# Changes to a nanobody against a DUF3006 protein

Our target was a DUF3006 domain-containing protein from Eubacteriales.

Target sequence: MDLLIVDRIEENTAVCEDEQGNMQSIPLSQLPAGVKEGDCLVRKEDGYLIDRQLTQRRRQEILDLQNSLWN

Starting nanobody, numbered sequentially along the chain: QVQLQESGGGLVQPGGSLTLSCAASGYTSRNYIVGWFRQAPGKENEGVAAITFLDGTTTYADSVKGRFTISRDNAKDTVYLRMNSLKPEDTAIYYCASIYLRFDLSDRKVYWGQGTQVTVSS

Co-folded model of the target and the binder:
């Protein structure tokens, strides 16, 4: 199952990074309402869902990295 | 090729303000952290402020909280450090650095800018 990270939201598309580092453009119509930059997406049959647990875990790891810059 | 360009440094009186800019180019992804660091003569390099570019989460060193504000402009791929209430001890070369984030966060690369001088003196 392929994972994507939302890089940016353009007018009608989300530009996302896949696990290989390639950028993919996904129509917003295939994404849940409220999708935003930094969300982790998991592929489903007719589109994508936000993996909220992975999204929160990744954000915490990034925050920890950001806080480690002081030491 | 990722490149960072700092600007906005200069000479200012105590109590004054400056805004530093860090313009990024060469990225294919905006999934990175930008940090400002500074080094004064005879002192250790220290972190000043950081922002996660995508979601805007900010962190600050205790020595600058309440005086400095880090922010971003996603349209320009630029991060700003607004410095208010400057003190002589803020005198340093200020560097921006970016940490490019991958799916595996331990697989990361750090890029540094060239530095911009900030001098606070009467």
């Amino acid at each position: 199952m392929d994972l994507l990270i939302v890089d940016r939201i353009e007018e009608n598309t989300a530009v996302c990074e896949d696990e290989q580092g390639n950028m993919q453009s996904i129509p917003l119509s295939q994404l849940p309402a409220g999708v935003k930059e930094g969300d982790c997406l998991v592929r489903k049959e007719d589109g994508y869902l936000i993996d909220r647990q992975l999204t929160q875990r990744r954000r915490q790891e990034i925050l920890d990295l950001q806080n480690s810059l002081w030491n | 090729q990722v490149q960072l360009q700092e600007s906005g440094g200069g000479l200012v009186q105590p109590g004054g303000s400056l805004t530093l800019s860090c313009a990024a180019s060469g990225y294919t992804s905006r999934n990175y952290i930008v940090g400002w660091f500074r080094q004064a003569p005879g002192k250790e390099n220290e972190g000043v402020a950081a922002i996660t570019f995508l979601d805007g989460t900010t962190t600050y060193a205790d020595s600058v909280k309440g005086r400095f504000t880090i922010s971003r402009d996603n349209a320009k791929d630029t991060v700003y450090l607004r410095m208010n209430s400057l003190k002589p001890e803020d005198t340093a070369i200020y560097y921006c650095a970016s940490i490019y984030l991958r799916f595996d966060l331990s697989d990361r690369k750090v890029y540094w800018g060239q530095g911009t001088q900030v001098t606070v003196s009467s």

Every structure and binding effect described here was computed rather than measured.

1. The first trial changed the binder's leucine 105 to tryptophan, in CDR3. The variant probably bound about as well as the starting design. Leucine had rested against the target's Arg58, Glu61 and Ile62. Tryptophan traded Arg58 for Leu65 and hydrogen-bonded to Glu61, while contacts elsewhere came and went, perhaps cancelling out. The starting design remained our template, the best design so far.

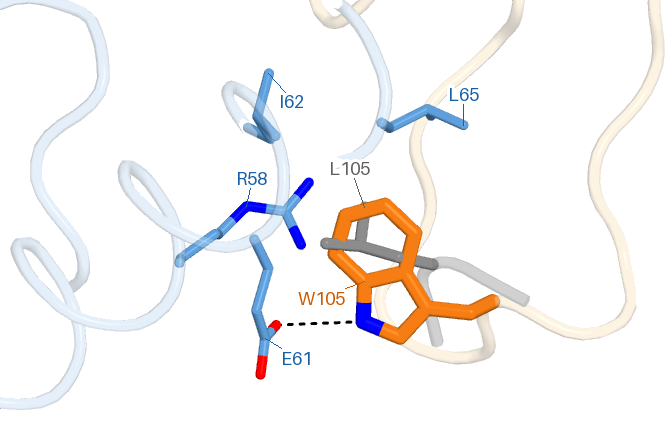
Leucine 105 to tryptophan, with the old side chain gray, the new one orange, and target Arg58, Glu61, Ile62 and Leu65 blue. Dashes in these pictures mark polar contacts in a single prediction; only those that persist from model to model count as bonds in the text.

2. Next came isoleucine 99 to phenylalanine, also in CDR3. Versus the template, this was probably an equally good binder. Both hydrophobic side chains lay against the target's Leu69, and the larger ring found no new partner. Isoleucine stayed.

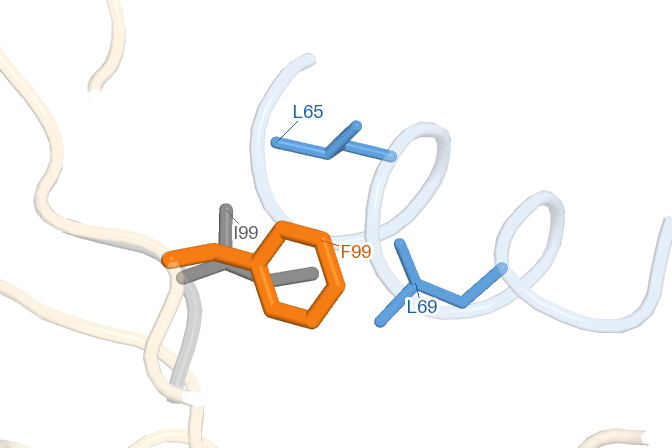
Isoleucine 99 to phenylalanine, with target Leu65 and Leu69.

3. Changing the binder's leucine 105 to proline was predicted to be inconsequential for binding. Proline gave up leucine's contacts with target Arg58, Glu61 and Ile62, which suggests that they had contributed little. The template stood.

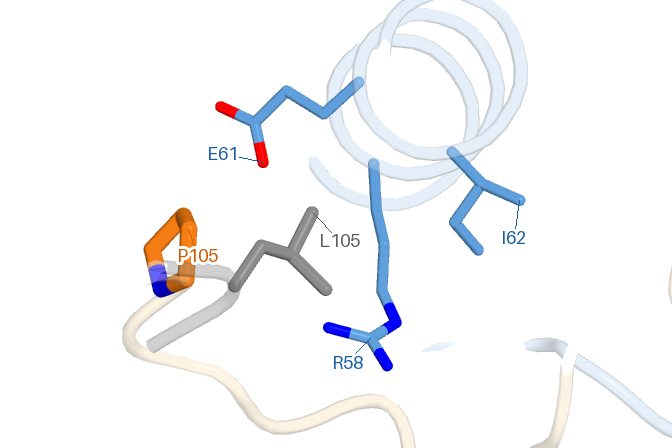
Leucine 105 to proline, with target Arg58, Glu61 and Ile62.

4. With leucine 101 changed to aspartate in CDR3, predicted binding fell. Leucine had leaned on the target's Ile62. The variant could not be placed reliably, so we cannot read its contacts, but a charge would plausibly be costly beside that hydrophobic residue. Leucine was retained.

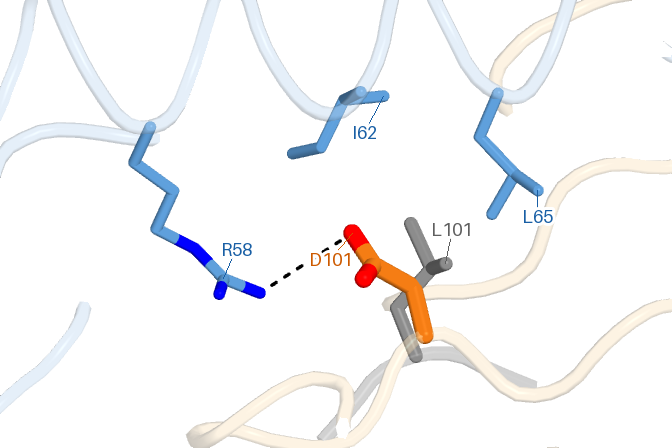
Leucine 101 to aspartate, with target Arg58, Ile62 and Leu65.

5. Over in CDR1, the threonine 28 to arginine variant probably bound about as well as the template. Threonine only grazed the target's Met23, and arginine only grazed Gly21 and Met23. The position seemed too peripheral to matter much, and the change was dropped.

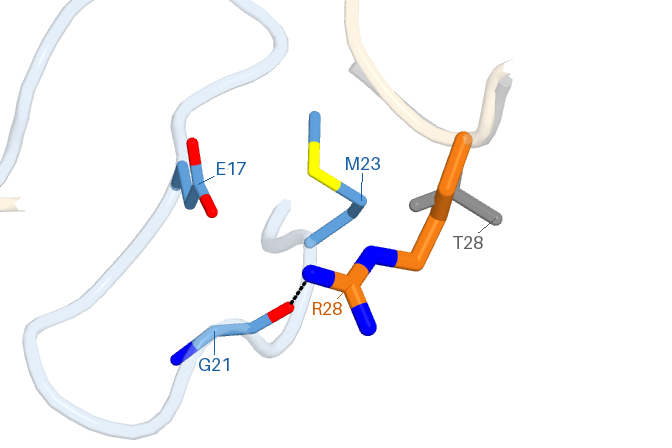
Threonine 28 to arginine, with target Glu17, Gly21 and Met23.

6. This trial paired leucine 54 to glutamine in CDR2 with arginine 108 to glutamate in CDR3. The result was probably as good a binder as the template. Gln54 stayed against target Asp7 and Glu37 and added hydrogen bonds to the backbone of Val6 and Asp7. Such bonds replace bonds to water, which may have limited their value. Binder position 108 touched target Leu65 with either charge. Neither change was kept.

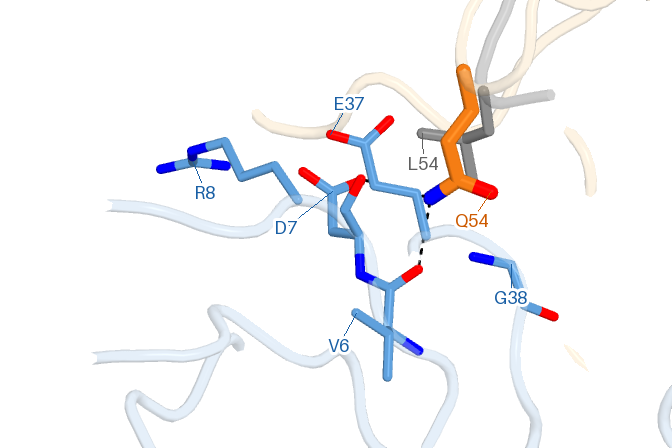
Leucine 54 to glutamine, with target Val6, Asp7 and Glu37.

7. Isoleucine 33 to leucine, in CDR1, made little difference to computed binding. Leucine held on to target Leu65 and Gln66 but lost Ile62. Among the shifts elsewhere, binder Leu101 gained a backbone hydrogen bond to target Arg58, while binder Thr52 lost its bond to target Gln66. It looked like an even exchange, and isoleucine stayed.

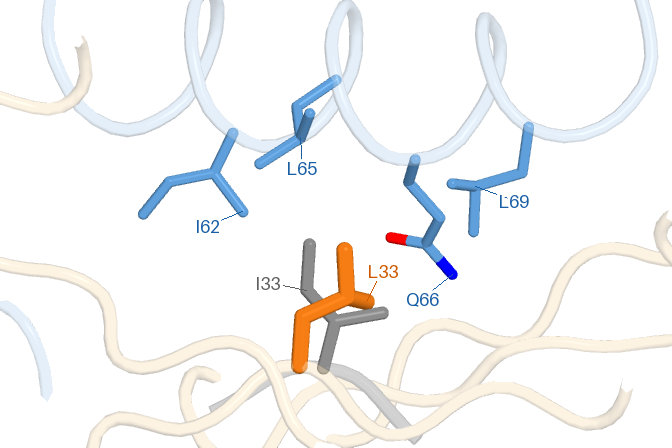
Isoleucine 33 to leucine, with target Ile62, Leu65 and Gln66.

8. With serine 29 changed to threonine in CDR1, and leucine 101 to phenylalanine in CDR3, modelled binding stayed level. Threonine preserved the hydrogen bond to target Asp7, and phenylalanine reached target Leu65 as well as Ile62. Binder Thr52 again lost its hydrogen bond. Both changes conserved the chemistry, which may explain the tolerance, and neither went forward.

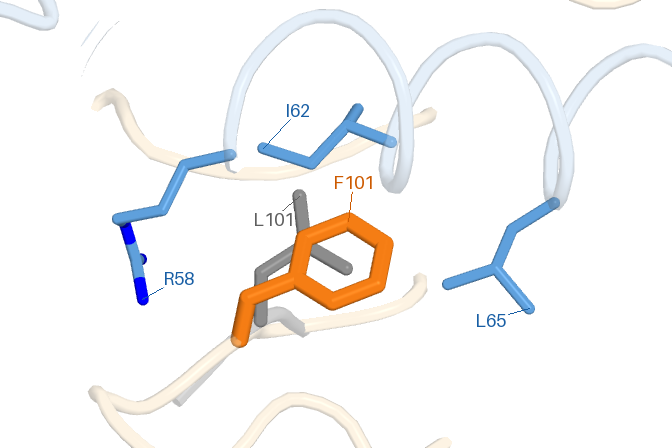
Leucine 101 to phenylalanine, with target Arg58, Ile62 and Leu65.

9. Leucine 101 to phenylalanine returned, now alongside leucine 54 to serine. This variant probably bound about equally well. Phenylalanine kept the contact with target Ile62, while the small serine lost target Asp7 and merely brushed Glu37. A new hydrogen bond from binder Asn31 to target Glu17 may have compensated. The template was unchanged.

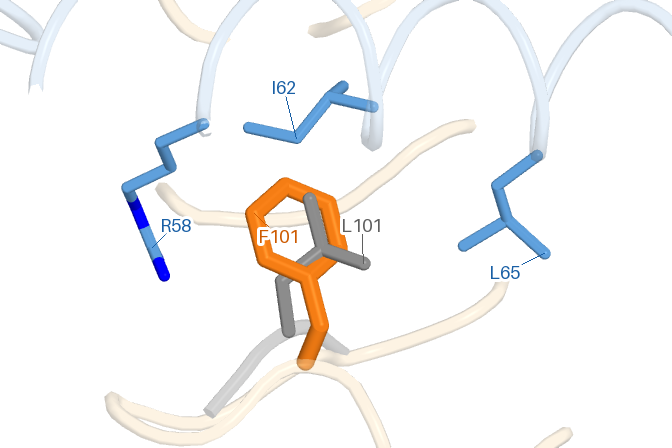
Leucine 101 to phenylalanine in this pairing, with target Arg58, Ile62 and Leu65.

10. Then came threonine 52 to tyrosine, in CDR2. Versus the template, this was predicted to be the stronger binder by far. Threonine had hydrogen-bonded to the target's Gln66, whereas tyrosine settled against Ile62. Covering that hydrophobic helix residue with a broad ring may have been worth more than the bond. Other contacts shifted too: binder Ser29 left target Asp7 for Met23, binder Ala50 let go of target Gln66, and binder Arg30 gained a salt bridge to target Glu37. This became the template.

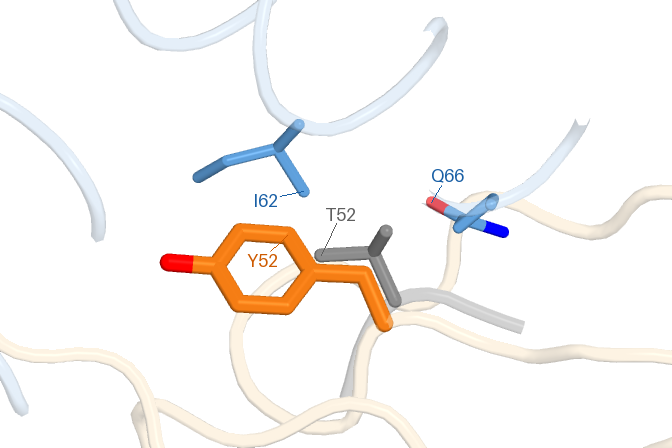
Threonine 52 to tyrosine, with target Ile62 and Gln66.

11. In CDR3, phenylalanine 103 to leucine came together with leucine 105 to glutamine. The pair was beneficial for predicted binding. Phenylalanine had contacted target Leu3, Ile5 and Glu19, with a backbone hydrogen bond to Arg58. Leucine lost that bond but nestled against all four, plus Leu4. Binder Gln105 made no lasting contact, and binder Asn31 gained a hydrogen bond to target Glu17. A better fit at 103 is plausible, but neither change was tested alone. Both entered the template.

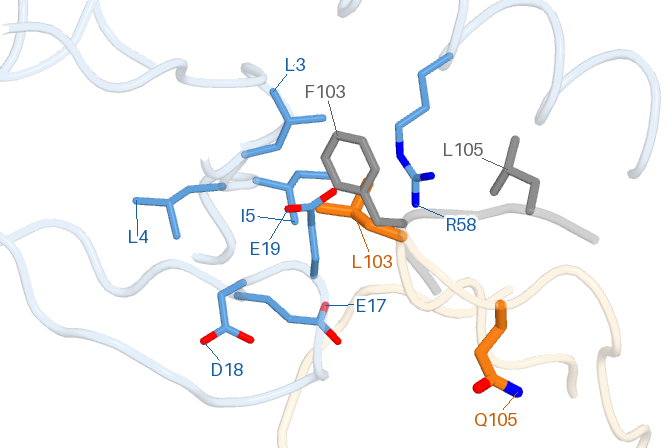
Phenylalanine 103 to leucine and leucine 105 to glutamine, with target Leu3, Leu4, Ile5, Glu19 and Arg58.

12. With tyrosine 32 changed to arginine in CDR1, computed binding fell. Neither side chain consistently touched the target. Binder Ser29 lost target Met23, and binder Leu54 gained target Gly38, but these contacts do not really explain the result. Tyrosine stayed.

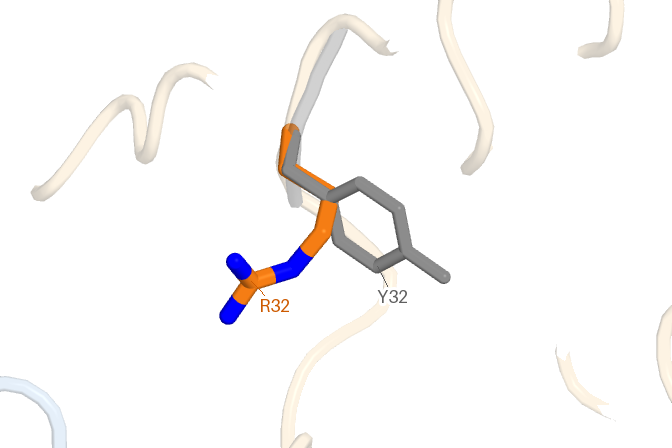
Tyrosine 32 to arginine, with no target residue near enough to draw.

13. The serine 29 to glutamate variant, again in CDR1, probably bound far worse. In this template, serine hydrogen-bonded to the target's Glu17 and lay against Met23. Glutamate touched both, but replaced the bond with a negative charge beside another negative charge. Repulsion was the likely cause, and the change was discarded.

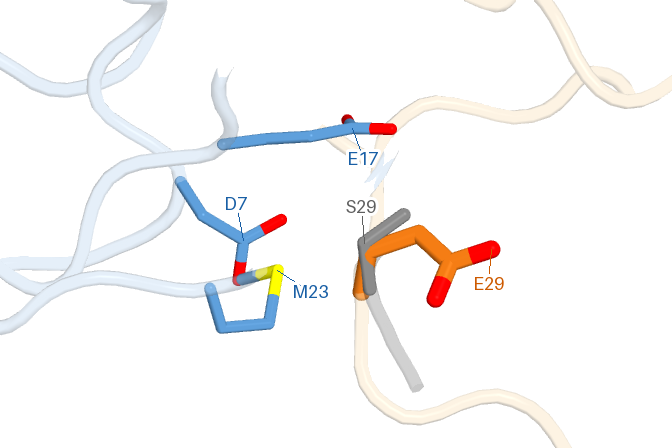
Serine 29 to glutamate, with target Asp7, Glu17 and Met23.

14. Back in CDR3, leucine 103 to histidine probably gave a weaker binder than the template. Leucine had fitted among target Leu3, Leu4, Ile5, Glu19 and Arg58, whereas histidine scarcely reached Leu3. Its polar ring apparently suited this largely hydrophobic spot poorly. The template kept leucine.

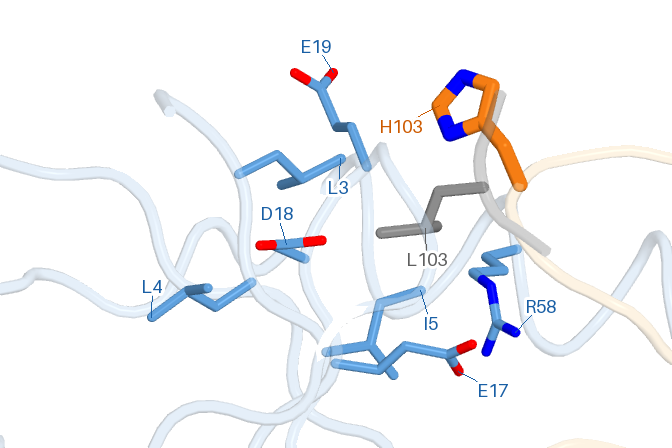
Leucine 103 to histidine, with target Leu3, Leu4, Ile5, Glu19 and Arg58.

15. The binder's serine 29 to threonine, this time alone, was inconsequential for predicted binding. Threonine touched target Glu17 and Met23 without serine's hydrogen bond, while binder Asp104 gained a backbone-to-backbone bond with target Glu19. So serine's bond seemed dispensable, which supports charge as glutamate's problem. Serine remained.

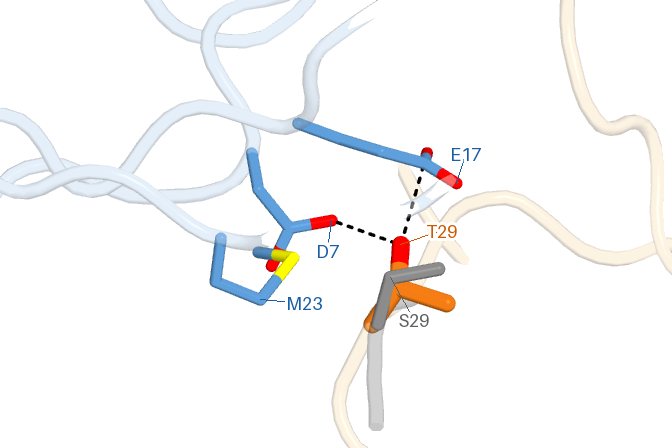
Serine 29 to threonine, with target Asp7, Glu17 and Met23.

16. With aspartate 55 changed to leucine in CDR2, modelled binding rose. Aspartate had formed a salt bridge with the target's Arg59, and leucine lay against that same residue. Why might that help? Pairing charges costs them some of their surrounding water, and arginine also offers a hydrocarbon stem that leucine could cover. This variant became the template.

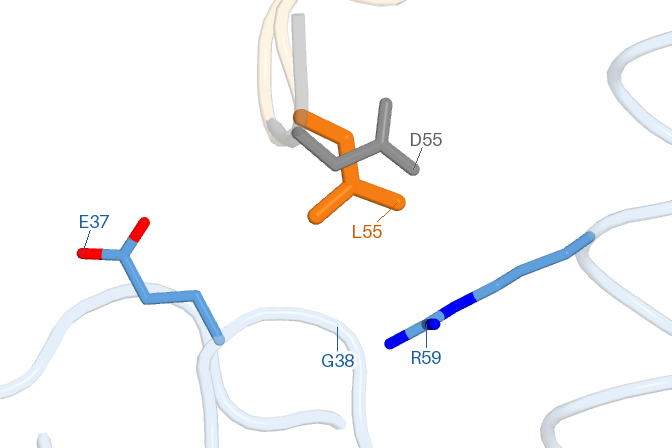
Aspartate 55 to leucine, with target Glu37, Gly38 and Arg59.

17. The arginine 30 to tyrosine variant, in CDR1, probably bound about equally well. Arginine's salt bridges to target Asp7 and Glu37 disappeared, but tyrosine kept a backbone hydrogen bond to Asp7 and rested against Asp7 and Arg8. Packing may have made up for the lost charge pairs. Arginine stayed.

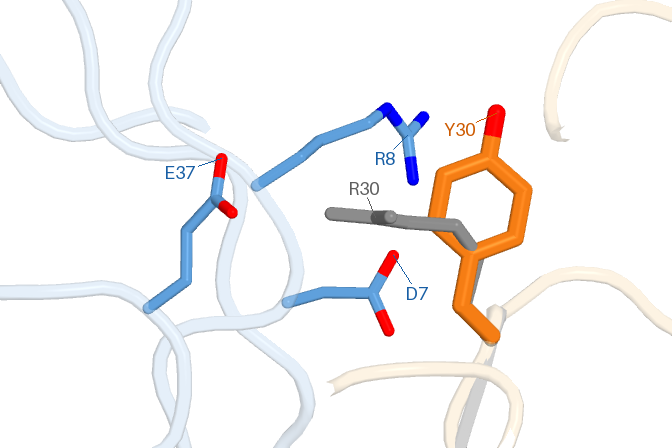
Arginine 30 to tyrosine, with target Asp7, Arg8 and Glu37.

18. Tyrosine 100 to histidine, in CDR3, probably made as good a binder as the template. Each ring touched the target's Glu17 and hydrogen-bonded to it, so histidine seemed to do the same job. The change was not carried forward.

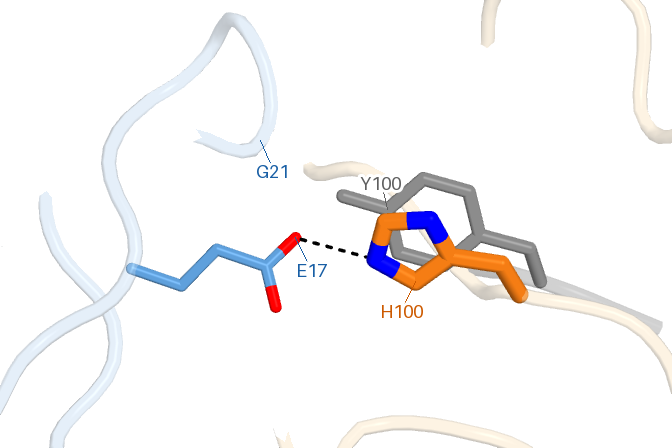
Tyrosine 100 to histidine, with target Glu17 and Gly21.

The best design, then, came from trial 16. It carried threonine 52 to tyrosine, aspartate 55 to leucine, phenylalanine 103 to leucine and leucine 105 to glutamine. It was predicted to bind far better than the start, with a confidently modelled interface.

Its sequence: QVQLQESGGGLVQPGGSLTLSCAASGYTSRNYIVGWFRQAPGKENEGVAAIYFLLGTTTYADSVKGRFTISRDNAKDTVYLRMNSLKPEDTAIYYCASIYLRLDQSDRKVYWGQGTQVTVSS

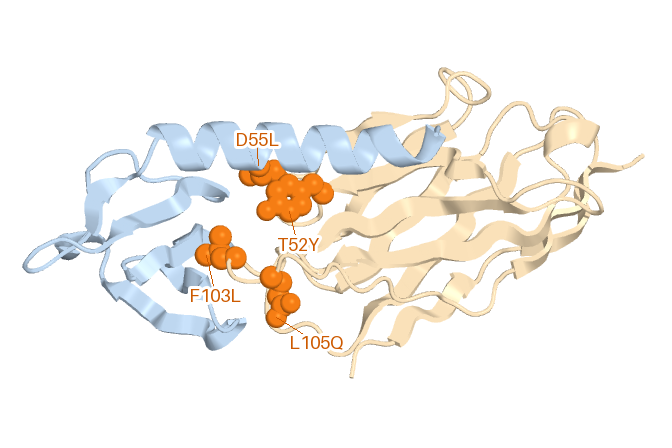
The final complex, with the target pale blue, the binder pale orange, and side chains that differ from the start as orange spheres.

So what does this target want? Along its helical face, the predictions favored hydrophobic or aromatic side chains: binder Tyr52 and Leu101 on target Ile62, and binder Leu55 on target Arg59. The binder's Ile33 and Phe37 extended that cover to target Leu65 and Leu69. On the target strand holding Leu3 to Ile5, the predictions favored a nonpolar residue at binder position 103, with leucine in the best design.

Around the target's acidic Asp7, Glu17 and Glu37, the favored design offered neutral hydrogen-bonding groups at binder positions 29, 31 and 100, and arginine at 30, where tyrosine served about as well. Binder position 105 seemed to need no target contact.

For the binder, the predictions argued against negative charge at 101 and especially 29, histidine at 103 and, for unclear reasons, arginine at 32. Overall, they favored matching the chemistry of each patch over simply adding hydrogen bonds or preserving salt bridges.